# Fitting an antibody to an acidic face of CowN

How does an antibody grip a surface crowded with negative charge? This mostly helical site on CowN, the N(2)-fixation sustaining protein of Pseudomonadota, is rich in glutamate and aspartate, and a binder must compensate for any water it strips from them. All structures and binding effects described here are predicted by computation, not measured in a laboratory.

Target sequence: MSQDQDNTATDRYVSFIGIECDRNAERIVGFIERLAKGPASDNAYWQAFLEKIEKSRSGDTATGDALFLVHSHINLIRDLFEEYDDEEAMALLEKVEIECC

Starting antibody Fv: VH: EVQLVQSGAEVKKPGSSVKVSCKASGGLIHLYPFSWVRQAPGQGLEWMGVIEIRYGTTNYAQKFQGRVTITADESTSTAYMELSSLRSEDTAVYYCARVLRRSLAFKYWGQGTLVTVSS VL: NFMLTQPHSVSESPGKTVTISCTRSSGSIGNNYVQWYQQRPGSAPTTVIYEGKKRPSGVPDRFSGSIDSSSNSASLTISGLKTEDEADYYCQSSESDSLRVVFGGGTKLTVL

A model of the two together, with the target as the first chain:
């Protein structure tokens, strides 16, 4: 039963896919942080979003993790990336939308 | 920085068609709306239409409905505008522009393509 | 279906302030974003104001945009006028829930 690594194939595929989605969602959050602290520093919505990120990182379960934040705000995040021409962020957001949502 | 590079000037006869290209840097044309605007000599800017590949939509100004076709090729990151049944009044500089979806601001403009329609 | 009306021309001296108006014929000016474009002779337009009051990177802060609901108009204000500001200026807005846009007729700014 300890060699019951049957969960290994299923769990590793699910965990591996989930880890990739979680990593890419964290990268999206990183792009948001850079823009919100830079050219969007005057934008109250994105300043409030920075606080959500901090709560998420501190383990606030009511706020949700990075993937939840990205999925639940995806259209506004797309608008942000488009406005400031972050093409790398746009490409990653499309990838996350297709593969993880 | 986004760059939009348009095809070169053209001289056309009345009754013919012209197809102007607009190549976008970055290769992500499917993520953005692209619009076409023309300007006759000494005149103002005149909106012609827009394509949004992501949602499969086009919209044309009523004046050009039936004569204009706006298309795009994702593989070459190129938008196109074709205007048919050309008249001398169609002599103008034709601009492409990348549009912000939220505000419909024309944030980046191509350099313009002069199309001269003369007999 | 609406129009944006601009004055044909405005002029002012270097160092002074000019305001170019853009009046919407129907529907509220405040319901759709207003953009402003600068066009120098022989050049493509460039954006100087978008989303009512935002400036693209590289546009000096002496360019500003505003909305006046009572006159149903937008304004482009250029302070500290420089001779390089001499250009044609166009406003632009849109129909609600549509990809359709309308340009104003354009204003020639002369810096004397």
């Amino acid at each position: 039963m300890s060699q019951d690594q049957d969960n290994t194939a299923t769990d590793r595929y699910v965990s591996f896919i989930g880890i990739e989605c979680d990593r890419n969602a964290e990268r999206i959050v990183g792009f948001i942080e850079r823009l919100a602290k830079g050219p969007a520093s005057d934008n109250a919505y994105w300043q409030a979003f920075l606080e959500k990120i901090e709560k998420s990182r501190s383990g606030d379960t009511a706020t949700g993790d990075a993937l939840f934040l990205v999925h639940s705000h995806i259209n506004l995040i797309r608008d942000l990336f488009e406005e400031y021409d972050d093409e790398e962020a746009m490409a990653l957001l499309e990838k996350v939308e297709i593969e993880c949502c | 920085e986004v760059q939009l590079v348009q095809s070169g000037a053209e001289v056309k006869k009345p009754g013919s068609s012209v197809k102007v290209s607009c190549k976008a840097s970055g290769g992500l044309i499917h993520l953005y709306p692209f619009s076409w605007v023309r300007q006759a000599p000494g005149q103002g800017l005149e909106w012609m239409g827009v394509i949004e590949i992501r949602y499969g939509t086009t919209n044309y100004a009523q004046k050009f409905q039936g004569r204009v076709t706006i298309t795009a090729d994702e593989s070459t990151s190129t938008a196109y505008m074709e205007l048919s049944s050309l008249r001398s009044e169609d002599t103008a500089v034709y601009y492409c522009a990348r549009v912000l979806r939220r505000s419909l601001a024309f944030k980046y403009w191509g350099q313009g393509t002069l199309v001269t329609v003369s007999s | 279906n609406f129009m944006l009306t601009q004055p044909h021309s405005v002029s002012e001296s270097p160092g002074k302030t000019v305001t170019i108006s853009c009046t919407r014929s129907s529907g509220s000016i405040g319901n759709n974003y207003v953009q402003w474009y600068q066009q120098r002779p022989g050049s493509a337009p460039t954006t100087v104001i978008y989303e009512g009051k935002k400036r693209p990177s590289g546009v000096p802060d002496r360019f500003s945009g505003s909305i006046d609901s009572s006159s149903n108009s937008a304004s482009l204000t250029i302070s500290g006028l420089k001779t390089e500001d001499e250009a044609d200026y166009y406003c632009q807005s849109s129909e609600s829930d549509s990809l359709r846009v309308v340009f104003g007729g354009g204003t020639k700014l002369t810096v004397l």

H: and L: mark the binder's heavy and light chains, each numbered sequentially. Residues without a prefix belong to CowN. Each trial modifies the template, the best design so far.

## Trial 1: H:L28I and L:S98R

H:L28 rests against E87, while L:S98 has no steady target contact. Would you expect isoleucine and arginine, respectively, to destabilise the complex?

No, the complex is predicted to be stabilised, and both substitutions enter the template. H:I28 only grazes E87 and L:R98 finds no lasting partner, so the contacts leave the gain unexplained.

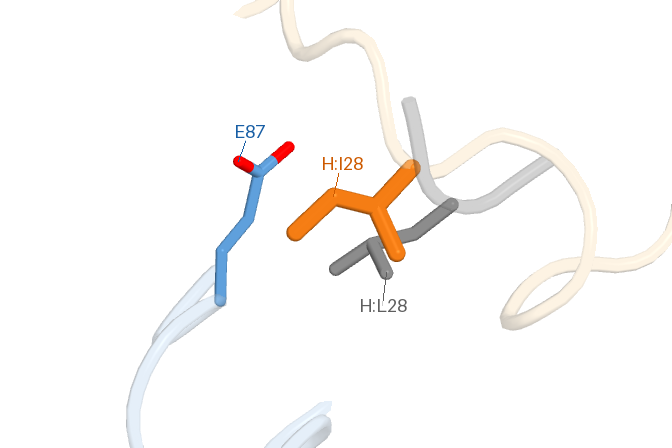
H:L28I beside E87, with the old side chain gray, the new one orange and the target residue blue. Each close-up shows one of several predicted models, with close polar atoms joined by dashes; some don't hold up in repeat predictions, and the text doesn't count them.

## Trial 2: H:R98E

H:R98, in CDR-H3, forms a salt bridge with D85. Does glutamate here make the binder stickier?

No, it is predicted to be far less sticky, and the template stays. No reliable binding pose emerges. Reversing the charge probably turns attraction to D85 into repulsion.

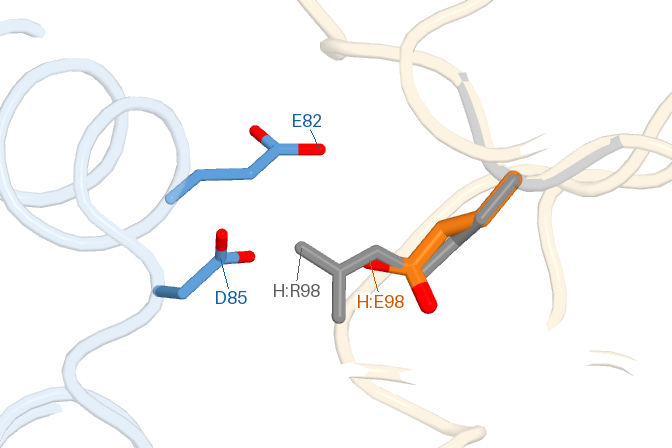
H:R98E laid onto the template's pose, with E82 and D85.

## Trial 3: L:G52N and L:S94Y

Neither L:G52 nor L:S94 consistently touches CowN. Do asparagine and tyrosine here improve complementarity?

No, predicted binding worsens greatly, and the pair is dropped. The binder cannot be placed with confidence, leaving no contacts to explain why.

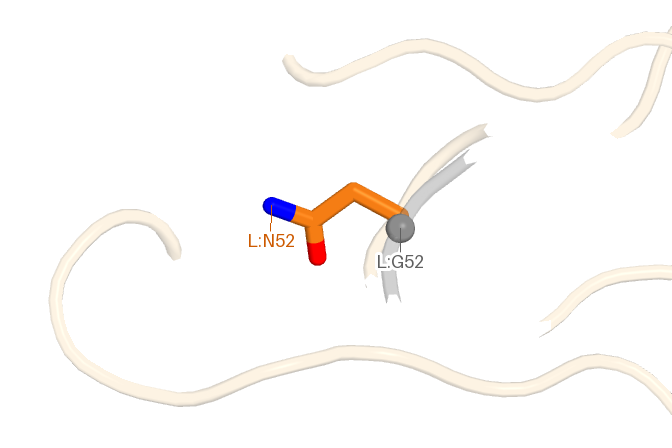
L:G52N laid onto the template's pose, with no target residue close enough to draw.

## Trial 4: L:G52N and L:R100I

L:R100, like L:G52, lacks a steady target partner. Would you expect pairing L:R100I with L:G52N to destabilise the complex?

No, the modelled complex is stabilised, and both are carried forward. Neither new residue engages CowN, although H:H30 now packs against E94, so the benefit may be indirect. Since L:G52N is tolerated here, L:S94Y is the likelier culprit in trial 3.

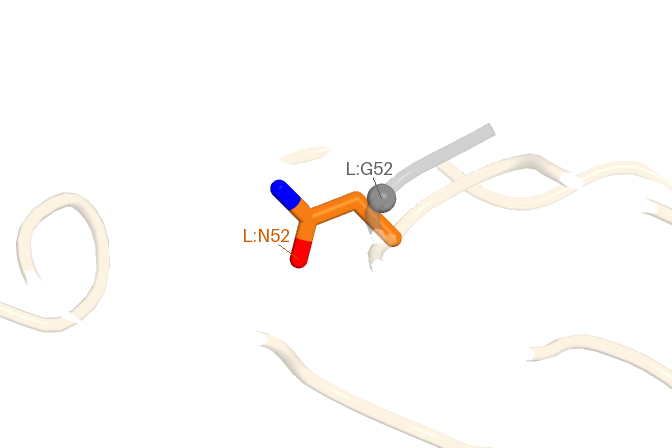
L:G52N, with no target residue within drawing range.

## Trial 5: H:H30R and L:K53S

H:H30 hydrogen-bonds to E94 and lies against it, while L:K53 makes no regular contact. Do arginine and serine here make the binder stickier?

No, it is computed to be much less sticky, and neither is kept. H:R30 forms a salt bridge with E94, as does H:R102 with E83, but packing is lost between H:I28 and E87 and between H:Y108 and D85. The new charge pairs may not repay the looser fit.

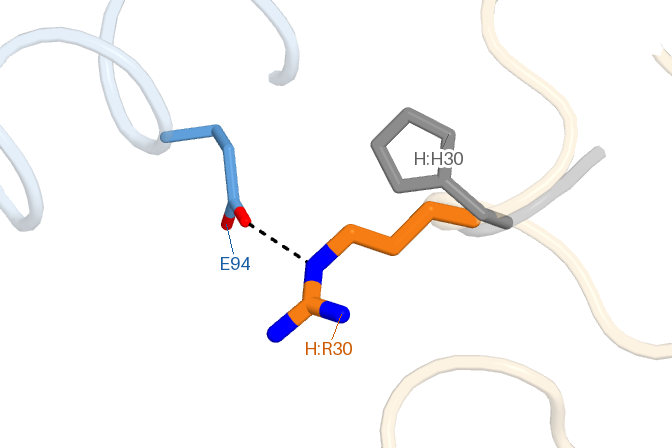
H:H30R beside E94.

## Trial 6: H:H30R and H:T57D

The histidine against E94 again becomes arginine, while H:T57, with no steady contact, becomes aspartate. Does this improve complementarity?

No, predicted binding worsens, and the template stands. H:R30 again pairs with E94, and H:I28 again loses its packing against E87. The repetition suggests that the longer side chain disturbs the seating of CDR-H1.

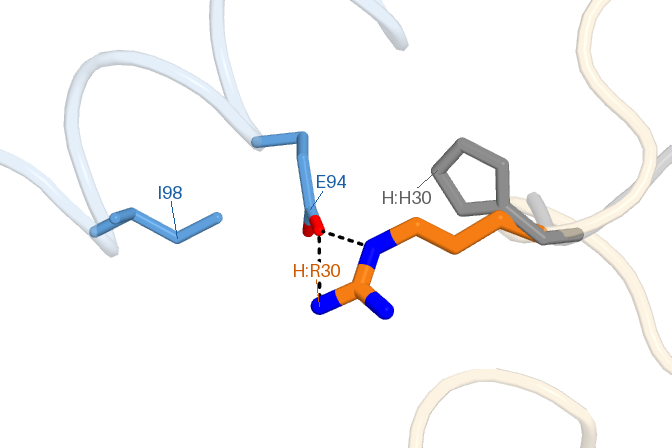
H:H30R with E94 and I98.

## Trial 7: H:P33Y

H:P33 only brushes E82. Would you expect tyrosine here to destabilise the complex?

No, the complex is predicted to be more stable, and H:P33Y joins the template. The tyrosine has no steady target contact, but H:R102 gains a salt bridge with E83 while H:Y32 stops packing against E82. Replacing the rigid proline may let neighbouring loops settle differently.

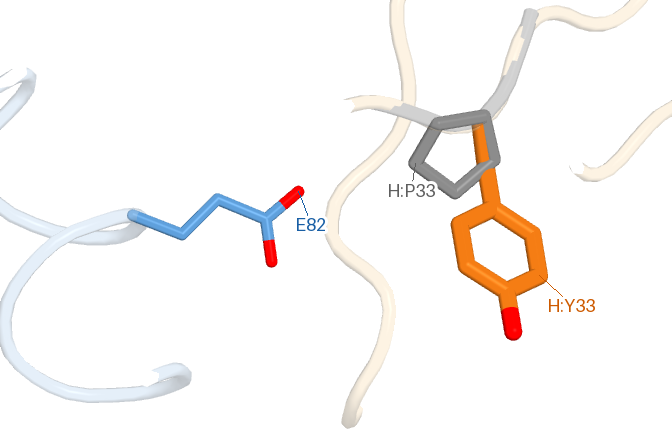
H:P33Y with E82.

## Trial 8: H:G27A and H:L31I

H:G27 grazes E87, and H:L31 nestles among E87, M90, A91 and E94. Do alanine and isoleucine here make the binder stickier?

No, it is predicted to be far less sticky, and both are discarded. H:A27 gains a backbone hydrogen bond to E87, but H:I28 and H:Y32 lose their hydrogen bonds to it, and H:I31 retains only M90. Isoleucine branches nearer the backbone and probably fits this patch less well, though its effect is not isolated.

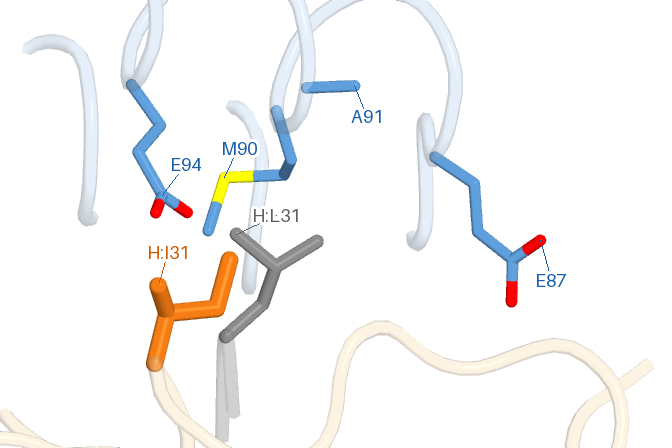
H:L31I with E87, M90, A91 and E94.

## Trial 9: H:G27A and H:R98G

H:G27 sits at the fringe of E87, and H:R98 pairs with D85. Do alanine and glycine here improve complementarity?

No, computed binding worsens sharply, so the template stays. Neither new residue holds onto CowN, the pose shifts, and E94 loses its hydrogen bond with H:H30 and its packing with H:L31. Together with trial 2, this suggests that the arginine anchors the pose.

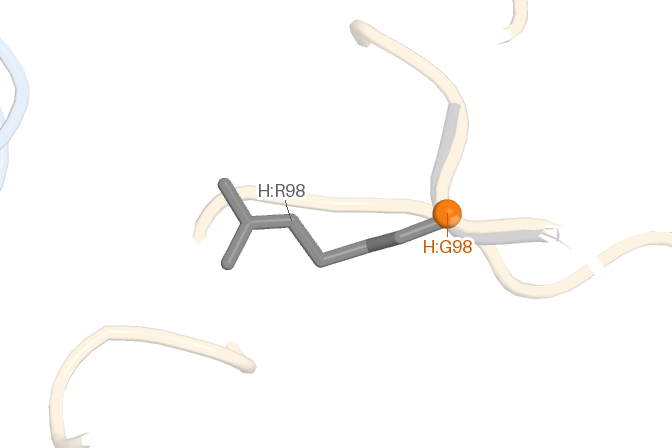
H:R98G, with the template laid onto the new pose and no target residue near enough to draw.

## Trial 10: H:G26N and H:I28N

H:G26 scarcely reaches E87, whereas H:I28 now packs against it and hydrogen-bonds to it through the backbone. Would you expect two asparagines to destabilise the complex?

Yes, the modelled complex is destabilised, and neither is retained. H:N26 remains marginal, H:N28 has no steady contact, and H:Y32 trades E87 for E82. A hydrophobic side chain at H:28 may help position the loop.

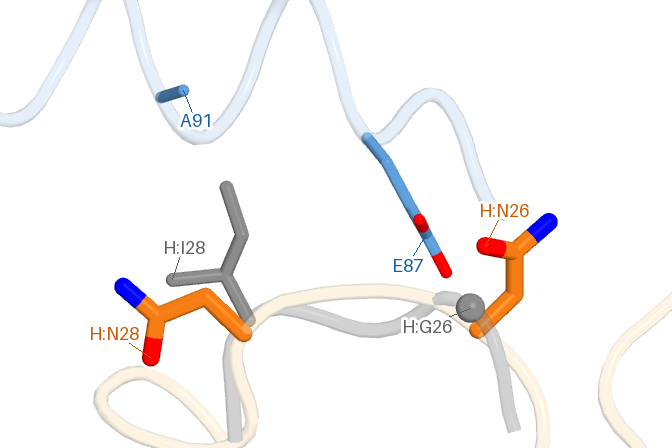
H:I28N and H:G26N with E87 and A91.

## Trial 11: H:I28T and L:E51K

H:I28 lies against E87, while L:E51 sits near the like-charged E83. Do threonine and lysine here make the binder stickier?

No, it is predicted to be much less sticky, and the template is unchanged. L:K51 forms a salt bridge with E83, while H:R102 switches its bridge from E83 to D79. H:T28 keeps the backbone bond to E87 but not the packing, and H:Y32 loses its hydrogen bond there. The losses may outweigh the added charge pairing.

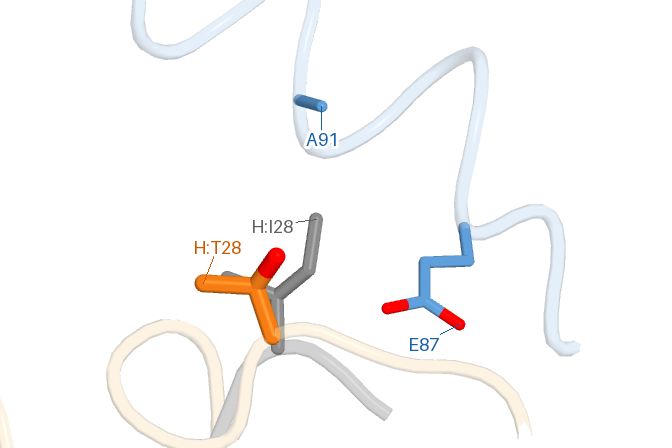
H:I28T with E87 and A91.

## Trial 12: H:H30R and L:K53N

H:H30 holds E94 by packing and a hydrogen bond, and L:K53 has no lasting partner. Do arginine and asparagine here improve complementarity?

No, predicted binding is far worse, and the pair is set aside. H:R30 bridges to E94, but H:I28 loses its backbone bond to E87. Every H:H30R variant thus loses contact there, implicating the arginine, although it is never tested alone.

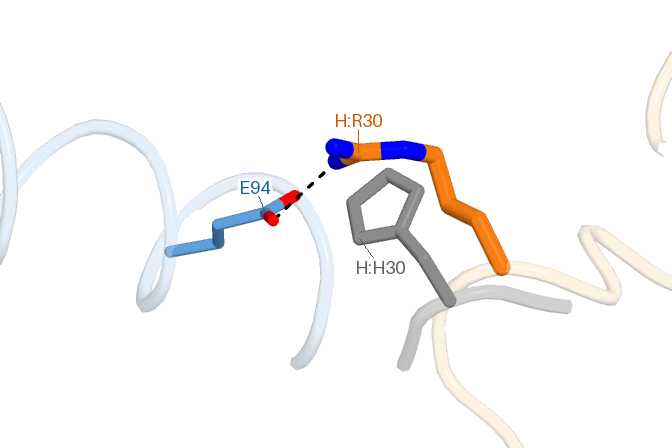
H:H30R next to E94.

## Trial 13: H:H30N and H:L31M

Both original residues touch E94, and H:L31 also covers E87, M90 and A91. Would you expect asparagine and methionine to destabilise the complex?

Yes, the prediction is a large destabilisation, and neither is adopted. H:N30 keeps the hydrogen bond to E94 without the packing. H:M31 reaches R78, M90 and E94 but leaves E87 and A91, and H:R54 loses its bridge to E94. Similar chemistry apparently cannot replace the original shapes.

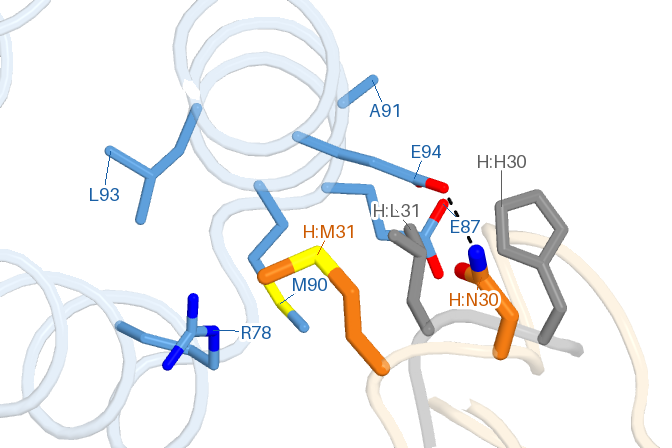
H:L31M and H:H30N with R78, E87, M90, A91, L93 and E94.

## Trial 14: H:Y32K and H:R102N

H:Y32 hydrogen-bonds to E87 and leans on E87 and M90. H:R102 lies against D79 and pairs with E83. Do lysine and asparagine here make the binder stickier?

No, it is computed to be far less sticky, and the template stands. No dependable pose is found, plausibly because an aromatic contact and a salt bridge are removed together.

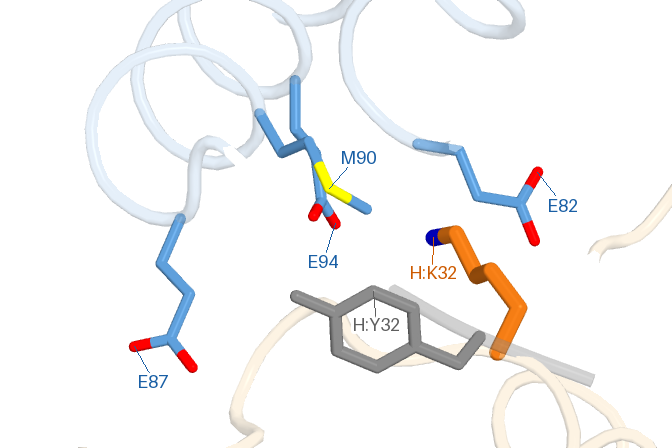
H:Y32K with E82, E87, M90 and E94.

## Trial 15: H:R54N and L:E51Y

H:R54 bridges to E94 and E97 but lies near the positive R78, and L:E51 lies near the negative E83. Do neutral asparagine and tyrosine improve complementarity?

No, predicted binding worsens greatly, and both are dropped. L:Y51 packs against D79, E82 and E83 and hydrogen-bonds to E82, but H:N54 hardly reaches E94. The pose shifts, costing CDR-H1 contacts with E87 and E94. The arginine's bridges may matter more than relieving either repulsion.

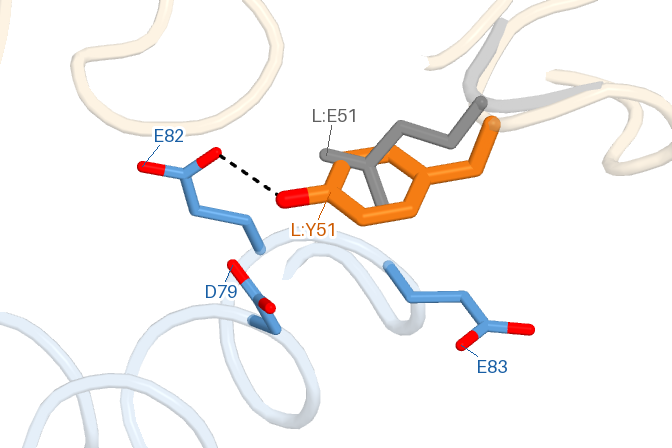
L:E51Y with D79, E82 and E83, the template laid onto the new pose.

## What does CowN want from a binder?

The best design comes from trial 7. It carries H:L28I, H:P33Y, L:G52N, L:S98R and L:R100I, and is predicted to bind far better than the start, with a confidently modelled interface.

Final sequence: VH: EVQLVQSGAEVKKPGSSVKVSCKASGGIIHLYYFSWVRQAPGQGLEWMGVIEIRYGTTNYAQKFQGRVTITADESTSTAYMELSSLRSEDTAVYYCARVLRRSLAFKYWGQGTLVTVSS VL: NFMLTQPHSVSESPGKTVTISCTRSSGSIGNNYVQWYQQRPGSAPTTVIYENKKRPSGVPDRFSGSIDSSSNSASLTISGLKTEDEADYYCQSSESDRLIVVFGGGTKLTVL

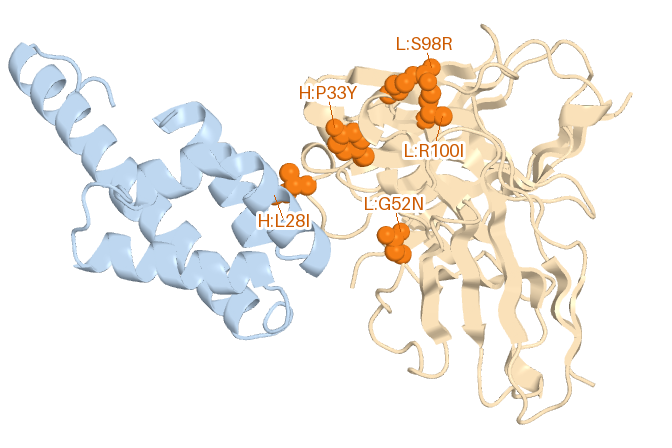
The final complex, with CowN pale blue, the binder pale orange and side chains that differ from the start as orange spheres.

The predictions favor well-placed positive side chains: H:R98 and H:K107 at D85, H:R54 at E94 and E97, H:R101 at D79, and H:R102 and L:K54 at E83. H:Y108 and L:Y50 add hydrogen bonds to D85 and E83, respectively, while H:L100 covers E82.

They also favor a closely fitted CDR-H1 over E87, M90, A91 and E94, with hydrophobic H:I28 and H:L31 beside the hydrogen-bonding rings of H:H30 and H:Y32. The predicted gains come mostly from substitutions with little direct contact. Designs fare poorly when they remove the anchoring arginines or loosen this loop, even if they gain salt bridges in return.